Engineer: The target is a DUF2577 domain-containing protein from Desulfitobacterium.

Target sequence: MEDNPFTTLLETMRGEAKGQIPTAYRLGKVVNTNPLKVSASGILLSGDDLLINAGIGERTETLSMSELSGDLTGTLHGDSANLAIAGGHLSAAARVKTSLAEDDTVLLLSLEDNQKFIVLCKVVSL

Starting minibinder: SSIYDSIGAFVERVERRIADGTISPEEFDRRVEMFRRFNLEPQGDEAAERVFDAAVAALAARVR

Folding the sequences together gives this model.
């Protein structure tokens, strides 16, 4: 075990990761959403410092739902109506929005030796 | 990659922007601050800091 060259290689790699490889990921805090500003390590990132995951913001998805069930309550020709649904299908184009808010925590991916960052996703505590 | 490789890459990126006329003194100061805060301060390597300081001084004269 102690003379195992595989173990020696792993220990060398761990030493390099700890001491020489910059952290690729870090957390940031959303300070403002329009324009987007994110604070990391006491630096306020904005404008050309940032790229954003395209999934953050608004996109259009096709939703297809089947075997719908439940009740609809509303009005039909001015009268109250309740309809029981026992199996149905809905297909629609939906606009899906994942928004950042002030004080949100985001995961940042470092680029160009920490000169630019990708905002990957919002994270929350469980 | 070493901190000295990162300093070298920083200098090359700034030199390109000087040549292209796309870096202001304010943007240069911001690039320097970010490099210090994210790359130098966590390591505490005084020799790397001195090398970076020398590189910054040379670049600053050219940014105006």
């Amino acid at each position: 075990m102690e003379d195992n060259p595989f173990t020696t290689l792993l220990e060398t790699m761990r030493g390099e990761a700890k001491g020489q490889i910059p952290t690729a990921y870090r957390l940031g805090k959303v300070v403002n959403t329009n324009p987007l500003k994110v604070s990391a390590s006491g630096i306020l990132l904005s404008g050309d410092d940032l790229l954003i995951n395209a999934g953050i913001g608004e996109r259009t998805e096709t939703l297809s739902m089947s075997e719908l069930s439940g009740d609809l309550t509303g009005t039909l020709h001015g009268d109250s109506a309740n309809l029981a649904i026992a199996g149905g299908h809905l297909s629609a184009a939906a606009r899906v929005k994942t928004s950042l808010a002030e004080d949100d925590t985001v995961l940042l991916l470092s680029l160009e030796d920490n000169q630019k960052f990708i905002v990957l996703c919002k994270v929350v505590s469980l | 990659s070493s901190i000295y490789d990162s300093i070298g890459a920083f200098v090359e990126r700034v030199e390109r922007r000087i040549a292209d006329g796309t870096i202001s003194p304010e943007e240069f100061d911001r690039r320097v601050e970010m490099f210090r805060r994210f790359n130098l301060e966590p390591q505490g390597d005084e020799a790397a800091e001195r090398v970076f300081d020398a590189a910054v001084a040379a670049l600053a004269a050219r940014v105006r």

Analyst: All structures and binding outcomes here are computed predictions, with no measurements behind them.

Engineer: The first trial is R30I, in the binder's second helix. What happens?

Analyst: It is predicted to weaken binding. Binder Arg30 forms a salt bridge with target Asp49 and a hydrogen bond to the backbone of target Leu44. Isoleucine's side chain can do neither, which may be why the variant has no reliable binding pose.

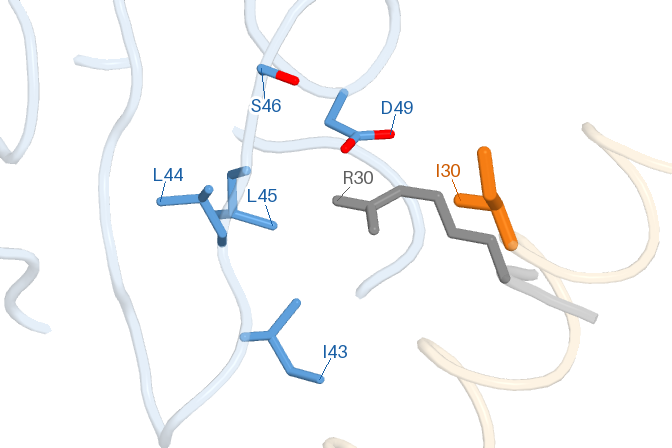
R30I beside target Leu44 and Asp49, with the old side chain gray, the new one orange and target residues blue. Throughout, dashed lines are the polar contacts of just the one model drawn; the description keeps to bonds found in a majority of the models.

Engineer: What about R30D at the same position?

Analyst: That is also a predicted loss, with an uncertain pose. Aspartate puts a negative charge where arginine pairs with target Asp49, so repulsion is a plausible cause.

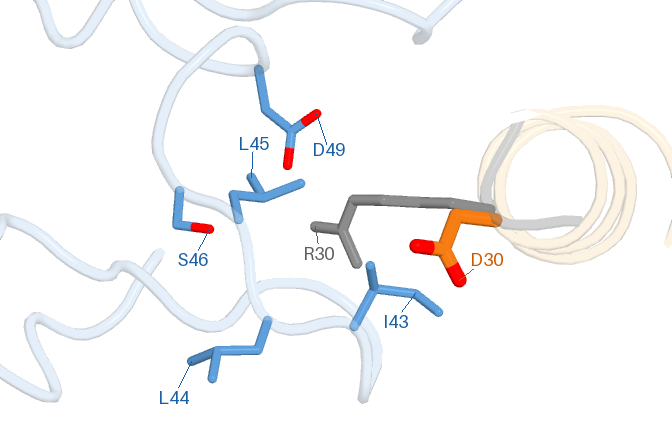
R30D laid onto the earlier design's pose, near target Leu44 and Asp49.

Engineer: And R31K, one residue along?

Analyst: Predicted binding is about the same. Like binder Arg31, lysine forms a salt bridge with target Asp49 and hydrogen-bonds to the backbone of target Gln115. The two positive side chains seem interchangeable here, and the starting design remains the running best.

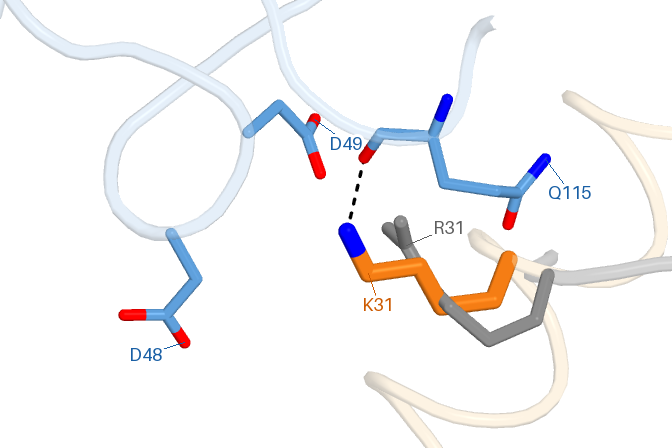
R31K with target Asp48, Asp49 and Gln115.

Engineer: How does R37T fare, further along that helix?

Analyst: It is expected to enhance affinity, and it becomes the running best. Binder Arg37 and its replacement both rest against target Ile43, so the contacts alone don't explain the gain. A short, uncharged side chain may simply suit that hydrophobic neighbor better.

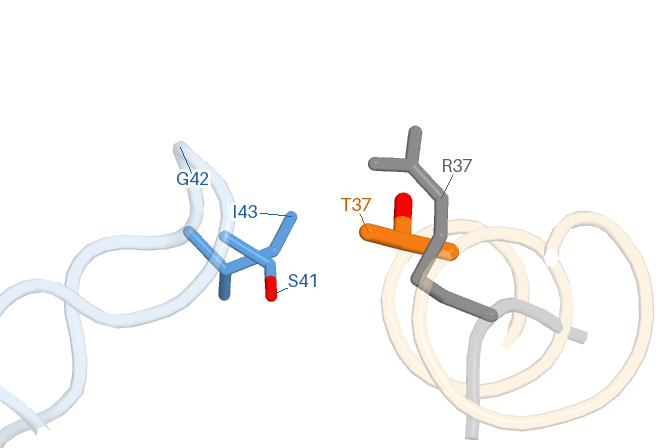
R37T beside target Ser41, Gly42 and Ile43.

Engineer: Building on Thr37, what does R31K+F35L+N39Q do?

Analyst: The combination is predicted to weaken binding. Binder Lys31 keeps the bridge to target Asp49, and position 35 only grazes the target with either residue. Binder Gln39 still hydrogen-bonds to target Asn114, but lacks Asn39's bond to the backbone of target Asp113.

Elsewhere, binder Arg17 gains a salt bridge to target Asp48, while binder Arg13 loses its bridge to target Asp113. R31K was neutral alone, which casts suspicion on the other mutations without separating them.

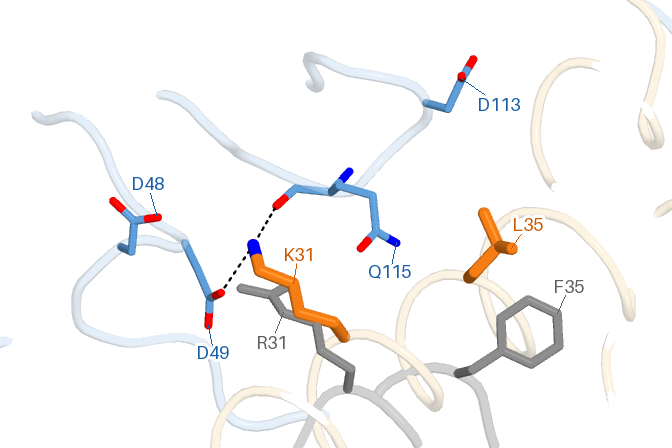
R31K and F35L with target Asp48, Asp49, Asp113 and Gln115.

Engineer: What about S6R+R31F+F38L, which spans the first two helices?

Analyst: That gives a large predicted loss, and the binder cannot be placed with confidence. In the running best, binder Ser6 hydrogen-bonds to target Asp113 and binder Arg31 pairs with target Asp49. Binder Phe38 sits among target Arg26, Ala40, Ser41, Ile43, Leu45, Asn114 and Phe117. With all these anchors altered together, none can be singled out.

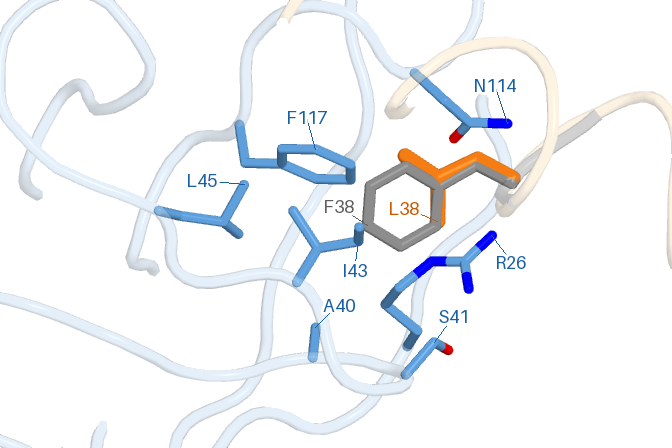
F38L laid onto the earlier design's pose, among target Arg26, Ile43, Leu45 and Phe117.

Engineer: And F38N on its own?

Analyst: It is expected to reduce affinity sharply, leaving no dependable pose. The ring of binder Phe38 covers a largely nonpolar patch that includes target Ile43, Leu45 and Phe117. Asparagine is smaller and polar, so it probably leaves that surface poorly covered.

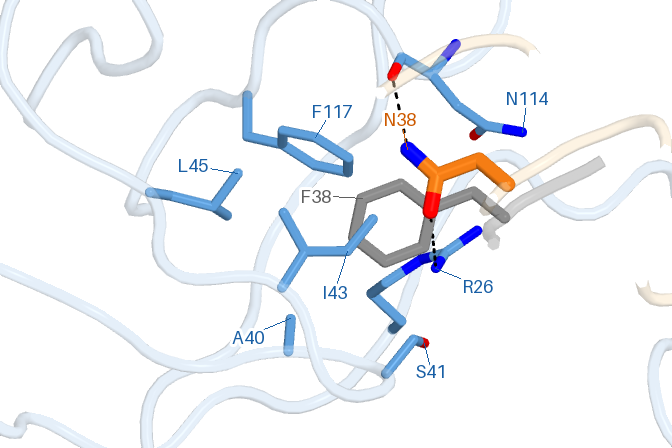
F38N with target Arg26, Ala40, Ile43, Leu45 and Phe117.

Engineer: What does E33W do in the second helix?

Analyst: It is predicted to weaken binding. Tryptophan lies against target Ile43, as binder Glu33 does, but binder Phe38 loses touch with target Ala40 and Ser41. Binder Glu27 also comes near the like-charged target Asp48. The bulky ring may shift the helix, at a cost that a new salt bridge from binder Arg13 to target Glu112 doesn't repay.

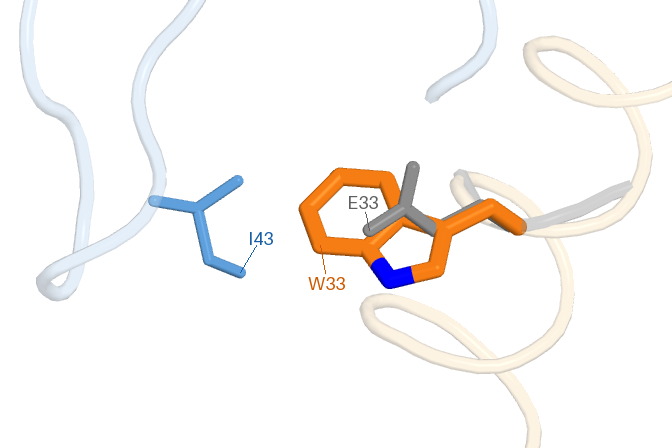
E33W beside target Ile43, with the old binder laid onto the new pose.

Engineer: How does F38T compare with the running best?

Analyst: It is a large predicted loss, with no trustworthy pose. Threonine has a methyl group, but it is probably too short to replace the ring's packing from target Arg26 across to Phe117.

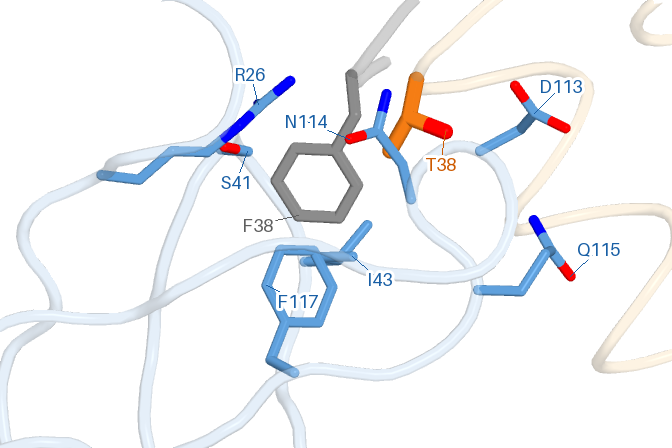
F38T among target Arg26, Ser41, Ile43, Asn114 and Phe117.

Engineer: And M34H, one helical turn back?

Analyst: This is predicted to weaken binding greatly, and the pose is unresolved. Binder Met34 lies against target Asp49 and Gln115 in the running best. A rigid, polar ring may fit poorly where a flexible, nonpolar chain can adapt.

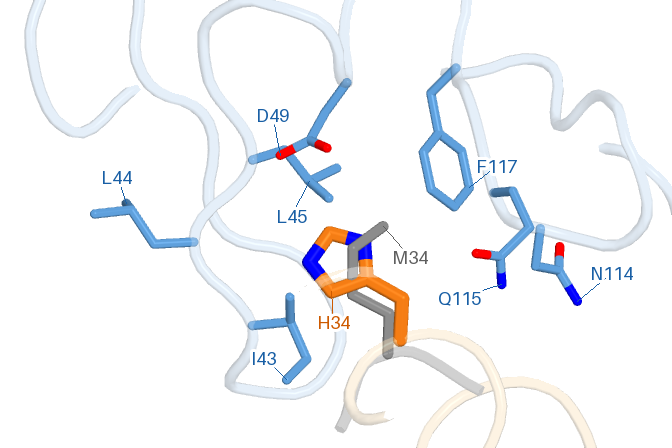
M34H with target Leu45, Asp49, Gln115 and Phe117.

Engineer: What about R30H?

Analyst: That brings a large predicted gain and becomes the running best. Binder Arg30's salt bridge and its bond to the target Leu44 backbone give way to a histidine that hydrogen-bonds to target Asp49 and nestles against it. Binder Met34 picks up target Leu45, though binder Glu27 approaches the like-charged target Asp48.

Since isoleucine and aspartate both fared worse than arginine, the position seems to favor a hydrogen-bond donor for Asp49. Histidine's compactness may give it the edge.

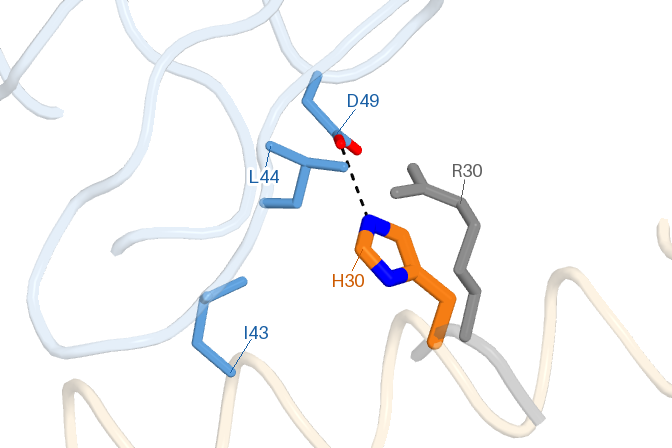
R30H with target Ile43, Leu44 and Asp49.

Engineer: With Thr37 and His30 in place, what does A9N+R31K+A47E do?

Analyst: The set is expected to enhance affinity, and all of it carries into the running best. In the first helix, binder Ala9 only brushes target Asp113, whereas Asn9 hydrogen-bonds to it. Binder Ser6 also gains packing against that aspartate.

Binder Lys31 now scarcely reaches target Asp49 and Gln115, giving up arginine's bonds. Position 47, in the third helix, has no lasting target contact before or after. Asn9 is a plausible source of the gain, but no trial isolates it.

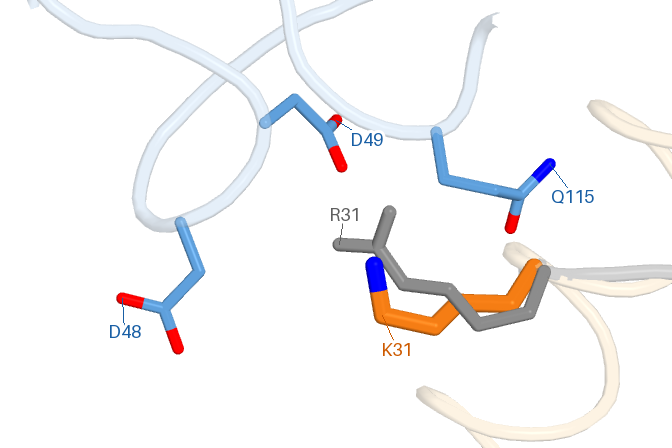
R31K with target Asp48, Asp49 and Gln115.

Engineer: How does R13Y do, in the first helix?

Analyst: A loss is predicted. Binder Arg13 lies along target Glu112, hydrogen-bonds to its backbone and forms a salt bridge with target Asp113. Tyrosine holds no steady contact, and a new backbone hydrogen bond from binder Phe38 to target Asn114 doesn't compensate. This acidic loop appears to suit a long, positive side chain.

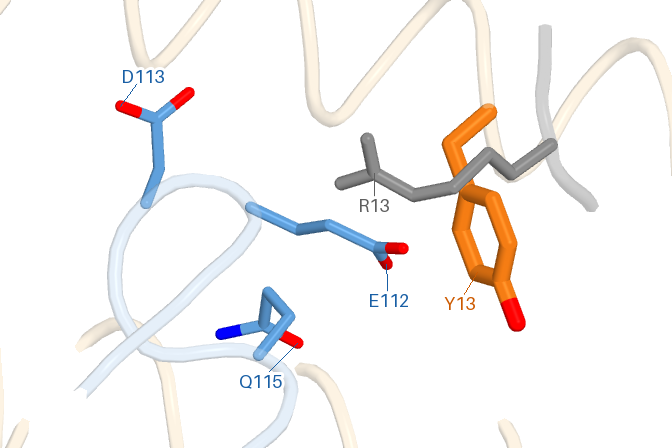
R13Y near target Glu112, Asp113 and Gln115.

Engineer: And S6A, in the same helix?

Analyst: Expected affinity is essentially unchanged, so the running best keeps Ser6. Alanine still touches target Asp113, but serine's hydrogen bond goes, as does binder Arg13's salt bridge. Meanwhile, binder Ser1 forms hydrogen bonds with target Gln20, Ile21 and Asp113, which may offset those losses.

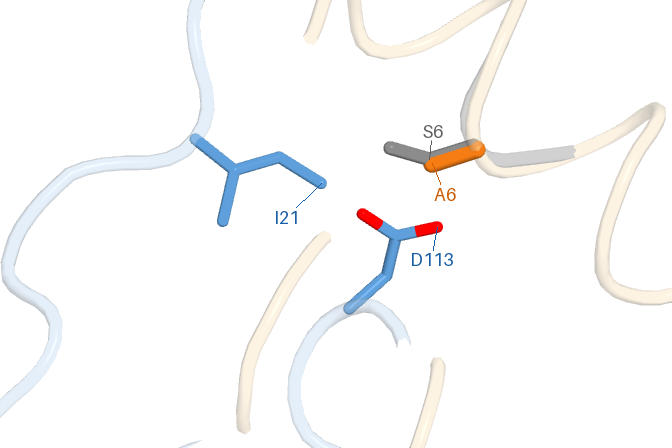
S6A with target Ile21 and Asp113, the old binder laid onto the new pose.

Engineer: What comes of R13H+F35T+F38Q?

Analyst: It is expected to reduce affinity severely, with no convincing pose. It replaces binder Arg13 at the acidic loop, binder Phe35 at the fringe near target Gln115, and binder Phe38 on the nonpolar patch. Earlier single mutations suggest that losing the ring at 38 could be enough, but this trial cannot apportion the loss.

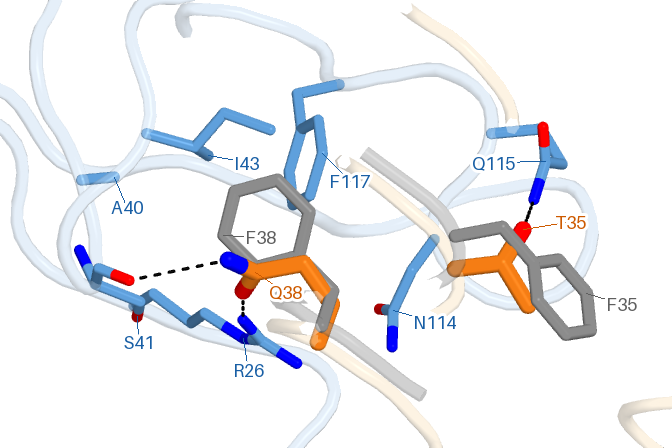
F38Q and F35T with target Arg26, Ile43, Asn114, Gln115 and Phe117.

Engineer: What about S1E+R13I+R17K?

Analyst: Together they are predicted to weaken binding. Binder Ser1 has no stable contact in the running best, while Glu1 brings a negative charge near target Asp113. Binder Ile13 loses arginine's hold on target Glu112 and Asp113, and position 17 makes no steady contact with either residue. Repulsion and the missing arginine could both contribute.

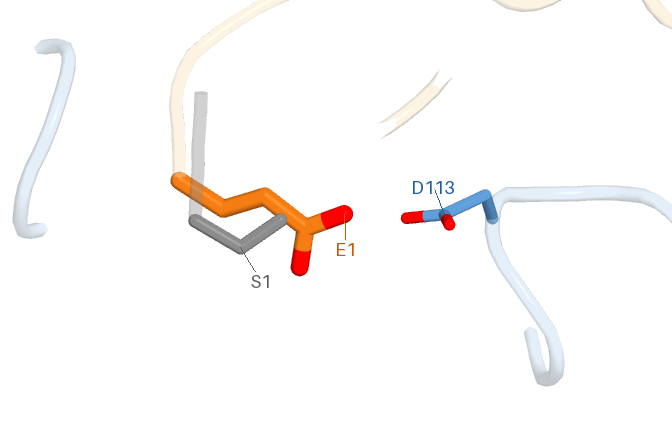
S1E near target Asp113.

Engineer: And M34F, back in the second helix?

Analyst: That is a large predicted loss. Phenylalanine touches the same target residues as binder Met34: Leu45, Asp49, Gln115 and Phe117. Further off, binder Ser6 loses its hydrogen bond to target Asp113 and binder Arg13 lets go of target Glu112, although binder Lys31 gains a bridge to target Asp48.

The ring may push the first helix out of position. Given the histidine result, shape and flexibility seem to matter at 34, and hydrophobicity alone isn't enough.

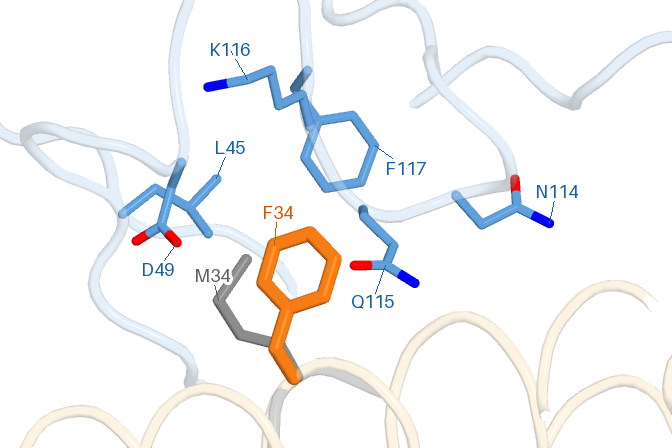
M34F among target Leu45, Asp49, Gln115 and Phe117, with the old binder laid onto the new pose.

Engineer: How does F38Y fare?

Analyst: Predicted binding holds about level, so Phe38 stays. Tyrosine preserves the ring's packing and adds a hydrogen bond to the backbone of target Ala40, while binder Met34 gains contact with target Ile43. The aromatic ring appears to be what counts, with no clear benefit from the added bond.

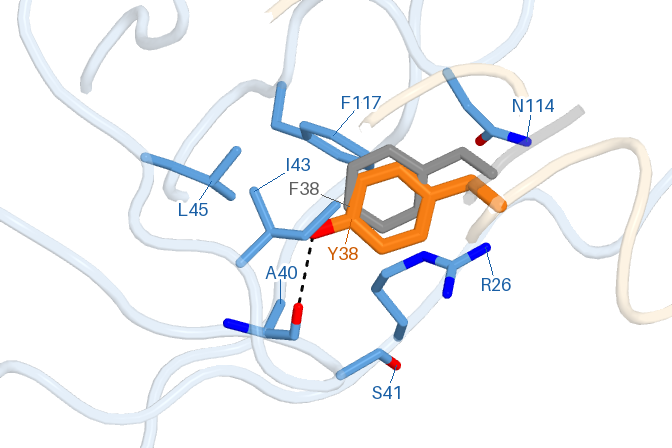
F38Y with target Arg26, Ala40, Ser41, Ile43, Asn114 and Phe117.

Engineer: Which design is best overall?

Analyst: The one carrying A9N+R30H+R31K+R37T+A47E. It is a large predicted gain over the start, and its interface is modelled with confidence.

Final sequence: SSIYDSIGNFVERVERRIADGTISPEEFDHKVEMFRTFNLEPQGDEEAERVFDAAVAALAARVR

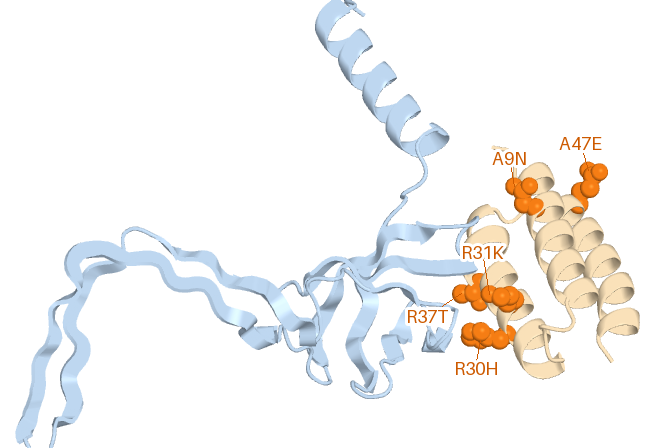
The final complex, with the target pale blue, the binder pale orange and the side chains that differ from the start as orange spheres.

Engineer: So what does this target want from a binder?

Analyst: The predictions favor an interface centered on the binder's second helix. Position 38 wants an aromatic ring, phenylalanine or tyrosine, against target Arg26, Ile43 and Phe117. Position 34 favors flexible methionine beside target Leu45 and Gln115. Position 30 favors a hydrogen-bond donor for target Asp49, with histidine the best tried. Threonine is preferred to arginine at 37, while 31 accepts arginine or lysine.

At the target's loop from Glu112 to Asn114, the predictions favor binder Arg13. Binder Asn9 and Asn39 add hydrogen bonds there, though neither is tested alone, and position 6 tolerates serine or alanine.

They disfavor small polar residues at binder position 38, histidine or phenylalanine at 34, tryptophan at 33, isoleucine or aspartate at 30, and tyrosine at 13. A negative charge facing target Asp113 is also suspect, although that evidence comes only from a combined trial.